Design review of a nanobody against a Cohnella IDEAL domain-containing protein

The target is an IDEAL domain-containing protein from Cohnella: MNRYEKRIDGLRAVEVLCYSVCLHLLIEEQRANLAAKAALIDLYADERFWELEGRDRECRVRQLAVSRSIQAMQNR

The starting nanobody, numbered sequentially along its chain: QVQLVETGGGLVQPGGSLRLSCTASGFSFSVYDMNWVRQAPGKGLEWLSSIGVLFGFITYADSVKGRFTISRDNAKNTLYLQMNSLQPDDTAVYFCARGVLDAIIGGFDYWGQGTQVTVSS

Predicted starting complex, target first:
Amino acid sequence: MNRYEKRIDGLRAVEVLCYSVCLHLLIEEQRANLAAKAALIDLYADERFWELEGRDRECRVRQLAVSRSIQAMQNR
Amino acid sequence: QVQLVETGGGLVQPGGSLRLSCTASGFSFSVYDMNWVRQAPGKGLEWLSSIGVLFGFITYADSVKGRFTISRDNAKNTLYLQMNSLQPDDTAVYFCARGVLDAIIGGFDYWGQGTQVTVSS
Repeated sequence: MNRYEKRIDGLRAVEVLCYSVCLHLLIEEQRANLAAKAALIDLYADERFWELEGRDRECRVRQLAVSRSIQAMQNR
Repeated sequence: QVQLVETGGGLVQPGGSLRLSCTASGFSFSVYDMNWVRQAPGKGLEWLSSIGVLFGFITYADSVKGRFTISRDNAKNTLYLQMNSLQPDDTAVYFCARGVLDAIIGGFDYWGQGTQVTVSS
């Protein structure tokens, strides 16, 4: 499995967590899905995320999910 | 090594339906976005639909929204396009194409050979 494929598998492992954070902040499923996808794309490019494990990794997921949800709130 | 093979094309009357299949091999199908694209005679490529790897996020071009349905079966390494209410303007060669996660790498890196769909009386 190449680097892209391994990273997509890694993002799948955190997509429920990412979505859950976005849904709590945005309430609406369509907005939460868009923010969660943006956050997962940010995580793909975040080299720190790939070096983290366990709770530290989850904390990074929450940080990026919150960041994208805040951006979505600022867009009407 | 990467192969995409489209099947299910053919001749159909206006108002009819067809289901296209794209069988994938040589790569981990379940971790790639997959797309349908068509090319009508003498025209450029027209993107039709994408099905994403994360959350199964699905998008359609306005021209096919409501008539076409994309789906995938990762256990069978197969992408589908259900086409309903077909009209002569839908006559084209239909390709499946492998995509990557949107913001990281744009575009489509591997394509099938295409399958001909002809909508005519």

All structures and binding effects described here are computed, and none has been measured in a laboratory.

Once Y32A is introduced in CDR1, the nanobody is predicted to become a weaker binder. Its Tyr32 lies against the target's helical Tyr4 and Glu5 and hydrogen-bonds to Glu5. Alanine has neither ring nor hydroxyl, which may be why the variant cannot be placed reliably on the target. The start remains the running best.

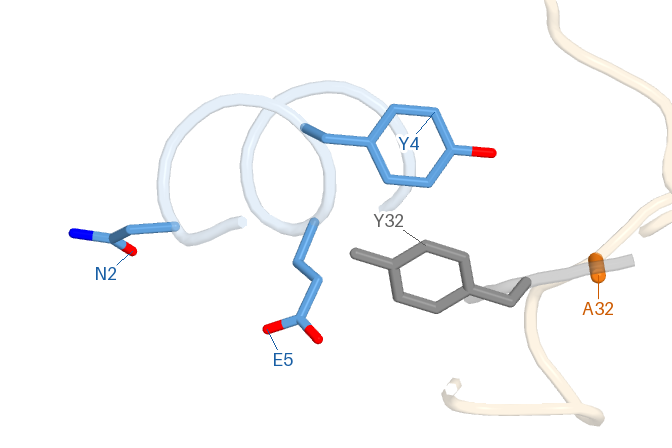
Y32A beside target Asn2, Tyr4 and Glu5, with the old side chain gray, the new one orange and target residues blue. These views use one predicted model apiece and draw its polar contacts as dashes; the text follows the consensus of the predictions, so the two can differ.

Introducing V53G/F55P into CDR2 lowers predicted affinity. Binder Val53 touches target Ile8, while Phe55 meets target Glu15, Tyr19, Ala36 and Leu40 and forms a backbone hydrogen bond to Glu15. The variant's binding mode is uncertain, but both mutations remove hydrophobic surface and could reshape the loop.

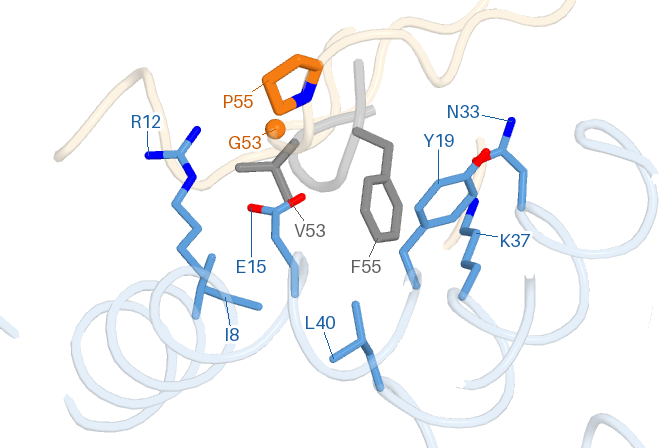
V53G/F55P overlaid on the earlier pose, near target Ile8, Glu15 and Leu40.

The F27K/F55N pair reduces modelled affinity. Phe27 in CDR1 only grazes target Glu5, so replacing the well-engaged Phe55 ring with a small amide is the more obvious suspect. No dependable complex emerges, however, and either mutation could be responsible.

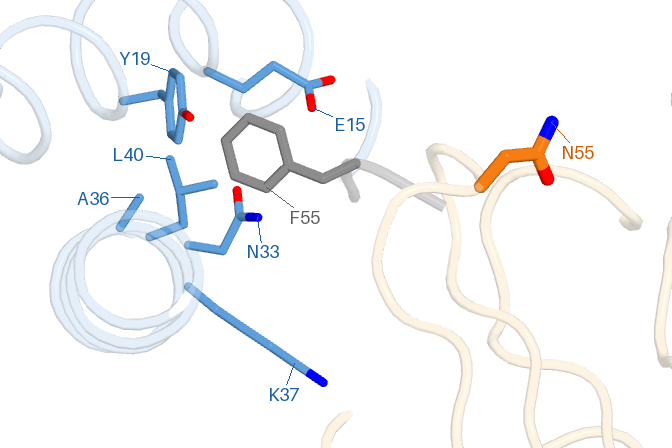
F55N overlaid on the earlier pose, near target Glu15, Tyr19 and Leu40.

V31Y/V100K is predicted to be highly beneficial for binding and becomes the running best. In CDR1, Tyr31 keeps valine's contacts with target Glu5 and Ile8, reaches Asp9 and hydrogen-bonds to it, and adds a backbone hydrogen bond to Tyr4. In CDR3, Lys100 rests against target Tyr4 as valine does, while elsewhere binder Leu54 loses target Arg12. Tyrosine's reach and polar tip plausibly suit this partly acidic helix, although the step does not separate the mutations.

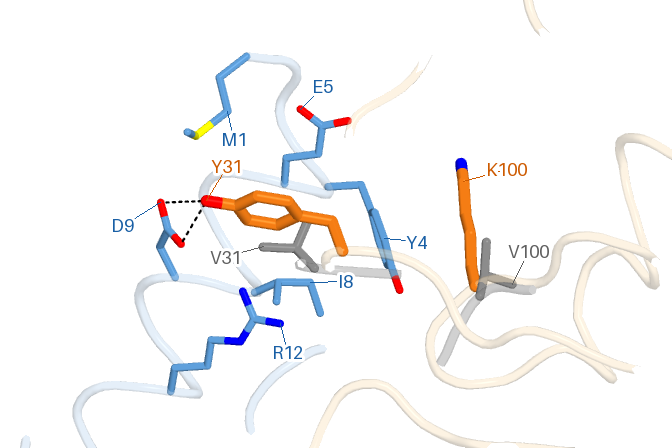
V31Y/V100K with target Tyr4, Glu5, Ile8 and Asp9.

In silico, the L54Y variant's affinity declines relative to the running best. Leu54 in CDR2 contacts target Leu11, Glu15 and Leu40. Tyrosine gives up Leu11, and binder Phe55 loses its backbone bond to Glu15. The hydroxyl may fit poorly beside the target's leucines.

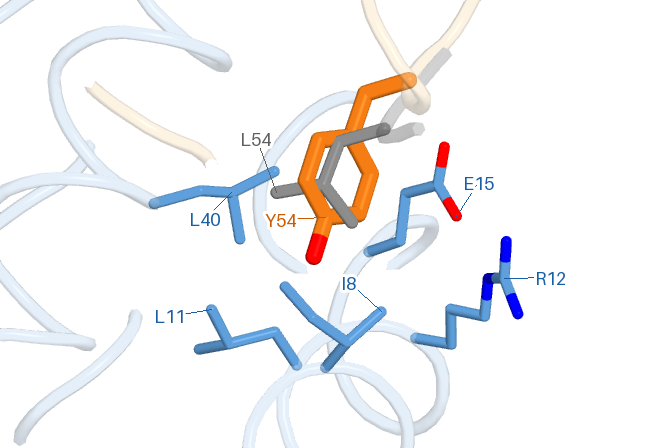
L54Y among target Leu11, Glu15 and Leu40.

With V53Y in CDR2, the nanobody becomes a weaker binder in the model. Tyrosine keeps target Ile8 and adds Arg12, and binder Asp33 gains a salt bridge to target Lys37. However, binder Tyr32 and Phe55 lose hydrogen bonds to target Asn2 and Glu15, respectively, and Leu54 leaves target Leu11. The larger side chain seems to be accommodated at its neighbours' expense.

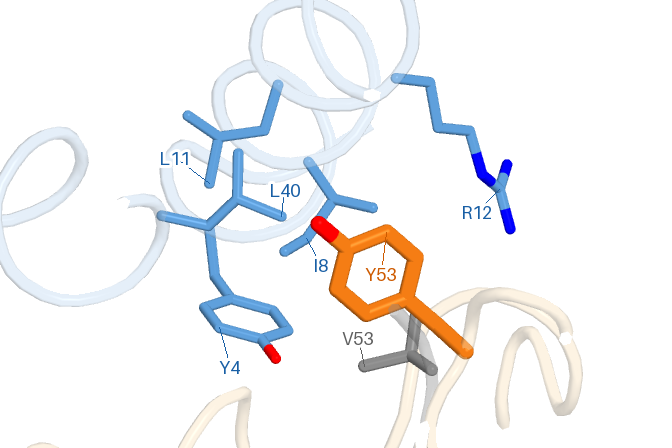
V53Y near target Ile8, Leu11 and Arg12.

Introducing Y32G sharply lowers predicted affinity. Tyr32 in the running best hydrogen-bonds to target Asn2 and Glu5 and leans on Tyr4, whereas glycine makes no lasting contact. New CDR2 contacts with target Arg12 and Ile8 apparently cannot compensate.

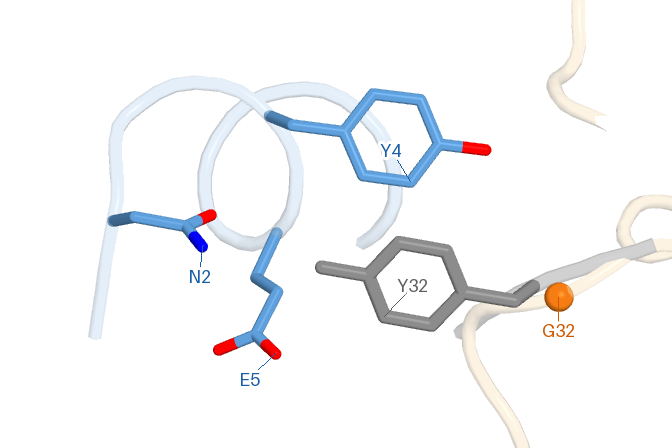
Y32G beside target Asn2, Tyr4 and Glu5.

The L54F/F55L pair enhances computed affinity and is carried forward. Phe54 holds leucine's contacts with target Leu11, Glu15 and Leu40 and adds Arg12. Leu55 keeps the backbone bond to Glu15 but sheds the old ring's packing. A ring without a hydroxyl at position 54 may suit the target's leucines and the aliphatic stems of Arg12 and Glu15, though Leu55 could also contribute by making room.

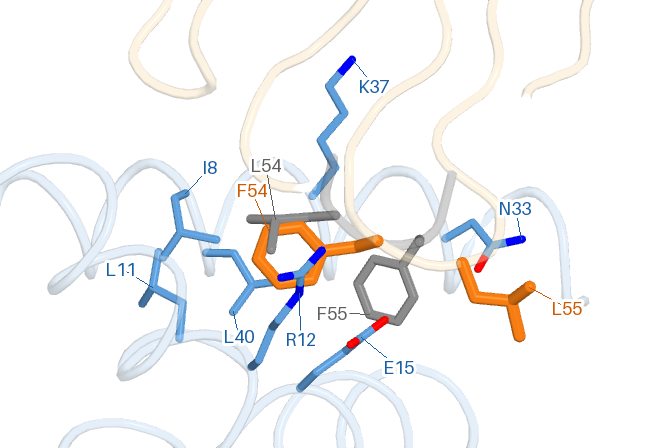
L54F/F55L with target Leu11, Arg12, Glu15 and Leu40.

Applied to this new running best, F54L/L55A is predicted to be detrimental to binding. Leu54 lacks the ring's contact with target Leu11, Ala55 merely brushes Glu15 without the backbone bond, and binder Leu101 stops packing against target Tyr4. Shrinking both CDR2 side chains probably leaves this patch underfilled.

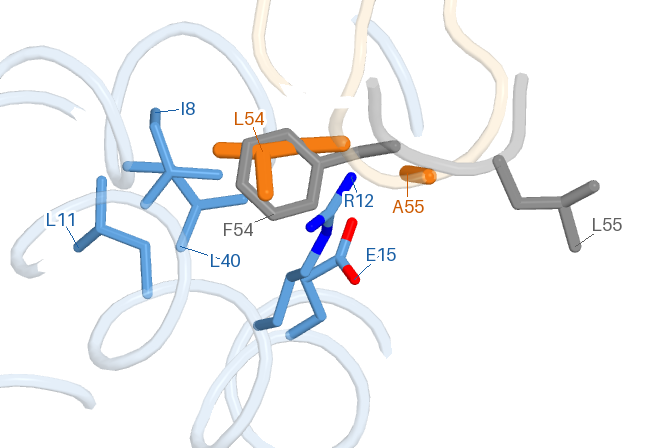
F54L/L55A near target Leu11, Glu15 and Leu40.

The computed affinity of the CDR1 variant S30G/Y32R falls below that of the running best. Gly30 preserves serine's backbone bond to target Arg12, but Arg32 keeps none of tyrosine's contacts. Despite gains elsewhere, binder Lys100 and Leu101 also lose interactions with target Tyr4. The contacts point to position 32, without isolating it.

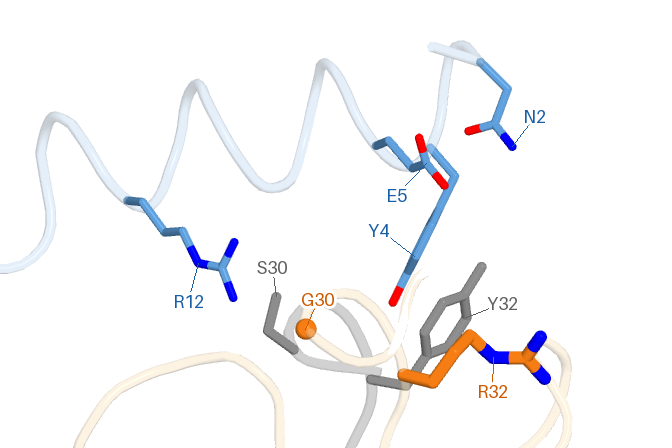
S30G/Y32R with target Asn2, Tyr4, Glu5 and Arg12.

Once G56V is introduced in CDR2, predicted binding weakens. Gly56 lies just within reach of target Asn33, while valine finds no stable partner, and binder Tyr31 loses its backbone bond to target Tyr4. The local contacts explain little, though a branched residue may strain the loop.

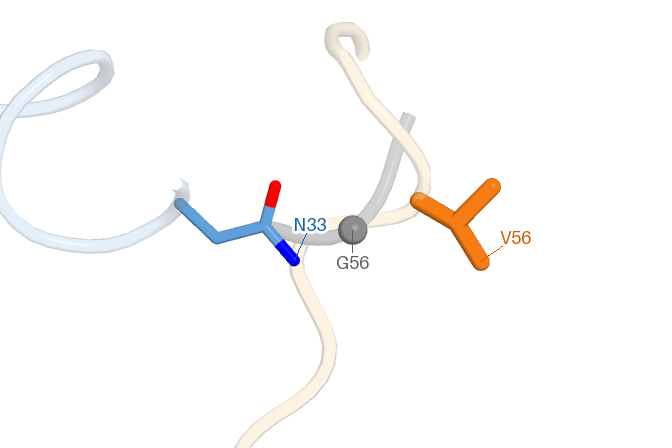
G56V beside target Asn33.

Introducing Y32N greatly lowers modelled affinity. Asparagine can form hydrogen bonds, yet it retains none of tyrosine's contacts with target Asn2, Tyr4 and Glu5, and binder Lys100 also leaves Tyr4. New hydrogen bonds elsewhere do not offset this, which suggests that position 32 needs the ring's reach and surface as well as polarity.

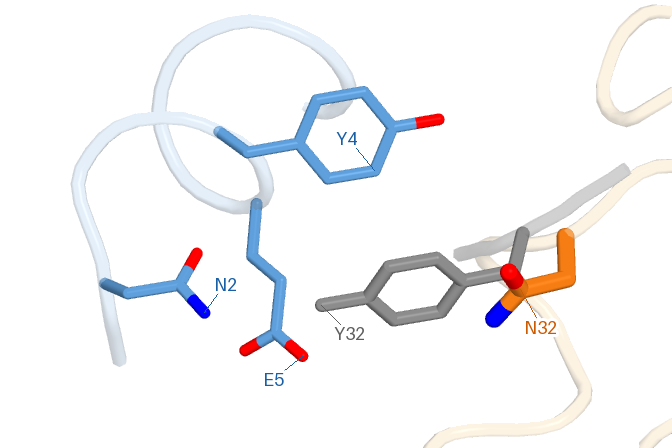
Y32N beside target Asn2, Tyr4 and Glu5.

The I104T substitution in CDR3 enhances predicted affinity and joins the running best. Neither isoleucine nor threonine touches the target consistently. Neighbouring Ile105 gains target Tyr4, while binder Tyr31 loses its backbone bond to Tyr4, Leu101 its packing there, and Val53 most of its contact with target Ile8. These exchanges do not clearly explain the gain, which may come indirectly from the loop's shape.

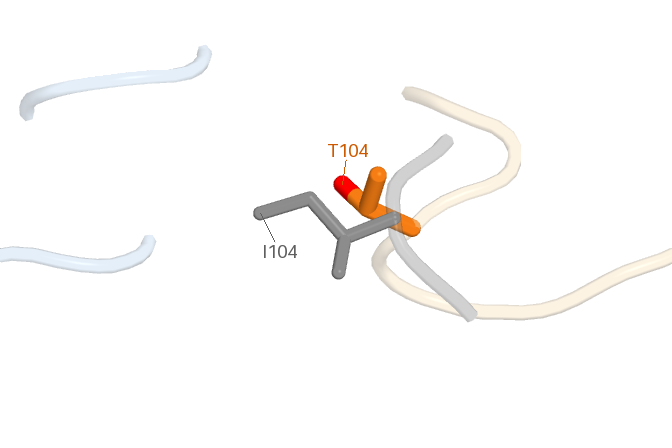
I104T, with no target residue close enough to draw.

Y31L/V53W is predicted to be highly detrimental to binding. Binder Tyr31 spans target Met1, Glu5, Ile8 and Asp9, and leucine cannot reproduce its hydrogen bond to Asp9. Tryptophan adds considerable bulk where Val53 only skims target Ile8 and Arg12. Either could hurt, and the variant has no trustworthy placement to help distinguish them.

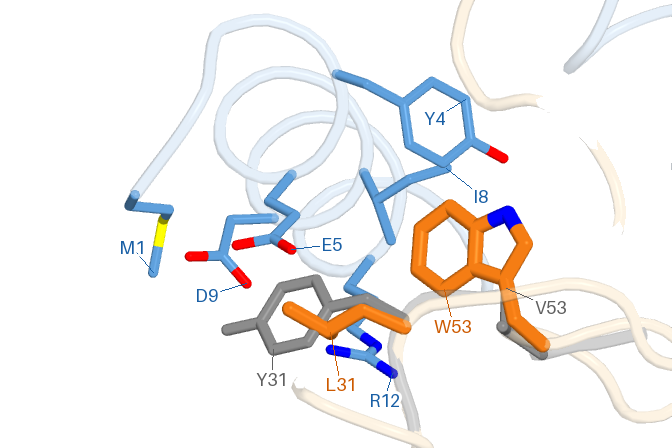
Y31L/V53W overlaid on the earlier pose, near target Ile8, Asp9 and Arg12.

In silico, the Y32F/L101I variant's affinity drops far below that of the running best. Phe32 still meets target Tyr4 but loses Glu5 and Asn2. In CDR3, Ile101 keeps the backbone bond to Tyr4 and trades target Ile41 for packing against Tyr4, Ile8 and Tyr44, while binder Ile105 loses both target tyrosines. A cost from the missing hydroxyl fits the other results at position 32, but the CDR3 rearrangement may matter too.

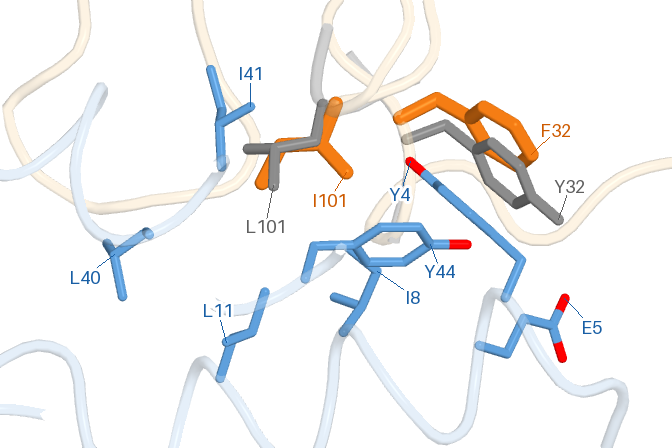
Y32F/L101I with target Tyr4, Glu5, Ile41 and Tyr44.

Once S30D/F54N is introduced, the nanobody is expected to bind much more weakly. Asp30 retains the backbone bond to target Arg12. Asn54 hydrogen-bonds to target Glu15 and still touches Leu40, but gives up the ring's contacts with Ile8, Leu11 and Arg12. Binder Tyr32 also loses its bond to target Asn2. Lost hydrophobic packing plausibly outweighs the gains, which include a salt bridge from binder Asp33 to target Lys37.

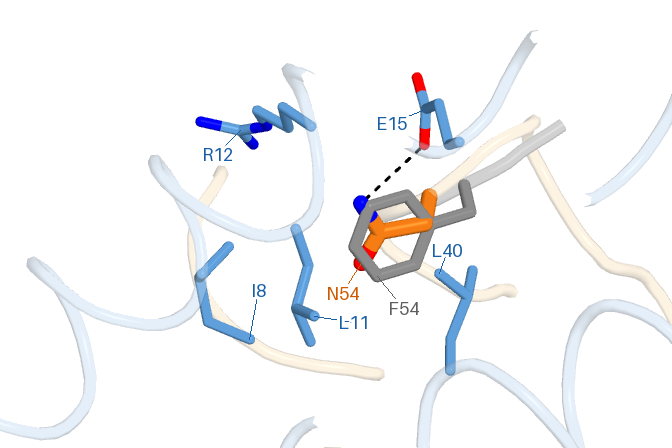
F54N among target Ile8, Leu11, Arg12, Glu15 and Leu40.

The best design overall carries V31Y/L54F/F55L/V100K/I104T and ranks far above the start in predicted binding: QVQLVETGGGLVQPGGSLRLSCTASGFSFSYYDMNWVRQAPGKGLEWLSSIGVFLGFITYADSVKGRFTISRDNAKNTLYLQMNSLQPDDTAVYFCARGKLDATIGGFDYWGQGTQVTVSS

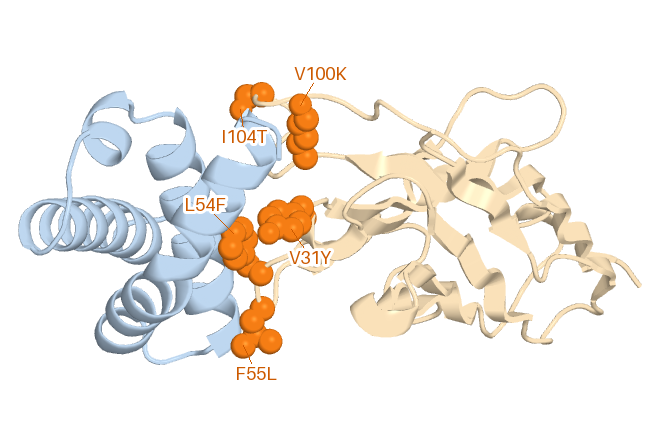
The final complex, with the target pale blue, the binder pale orange and side chains that differ from the start as orange spheres.

The predictions favor a binder that lays aromatic side chains along the target helix from Tyr4 to Glu15. In CDR1, that means Tyr31 reaching target Asp9 and Tyr32 covering Tyr4 while bonding to Asn2 and Glu5. Tyr32 has the strongest support, since every variant that replaces it fares worse. In CDR2, they favor a nonpolar ring at position 54 against target Ile8, Leu11 and Leu40, paired with Leu55, which, like binder Ser30, bonds through its backbone. Binder Phe57 covers target Lys37 and Leu40.

In CDR3, the favored arrangement sets Lys100, Leu101, Asp102 and Ile105 against the target patch of Tyr4, Ile41 and Tyr44, with threonine preferred over isoleucine at position 104. The changes to avoid are large aromatics at 53, valine in place of Gly56 and, in the combinations tried, polar residues at 54 or small ones at 55. An added hydrogen bond or salt bridge is no assurance of better predicted binding when established contacts are lost along with it.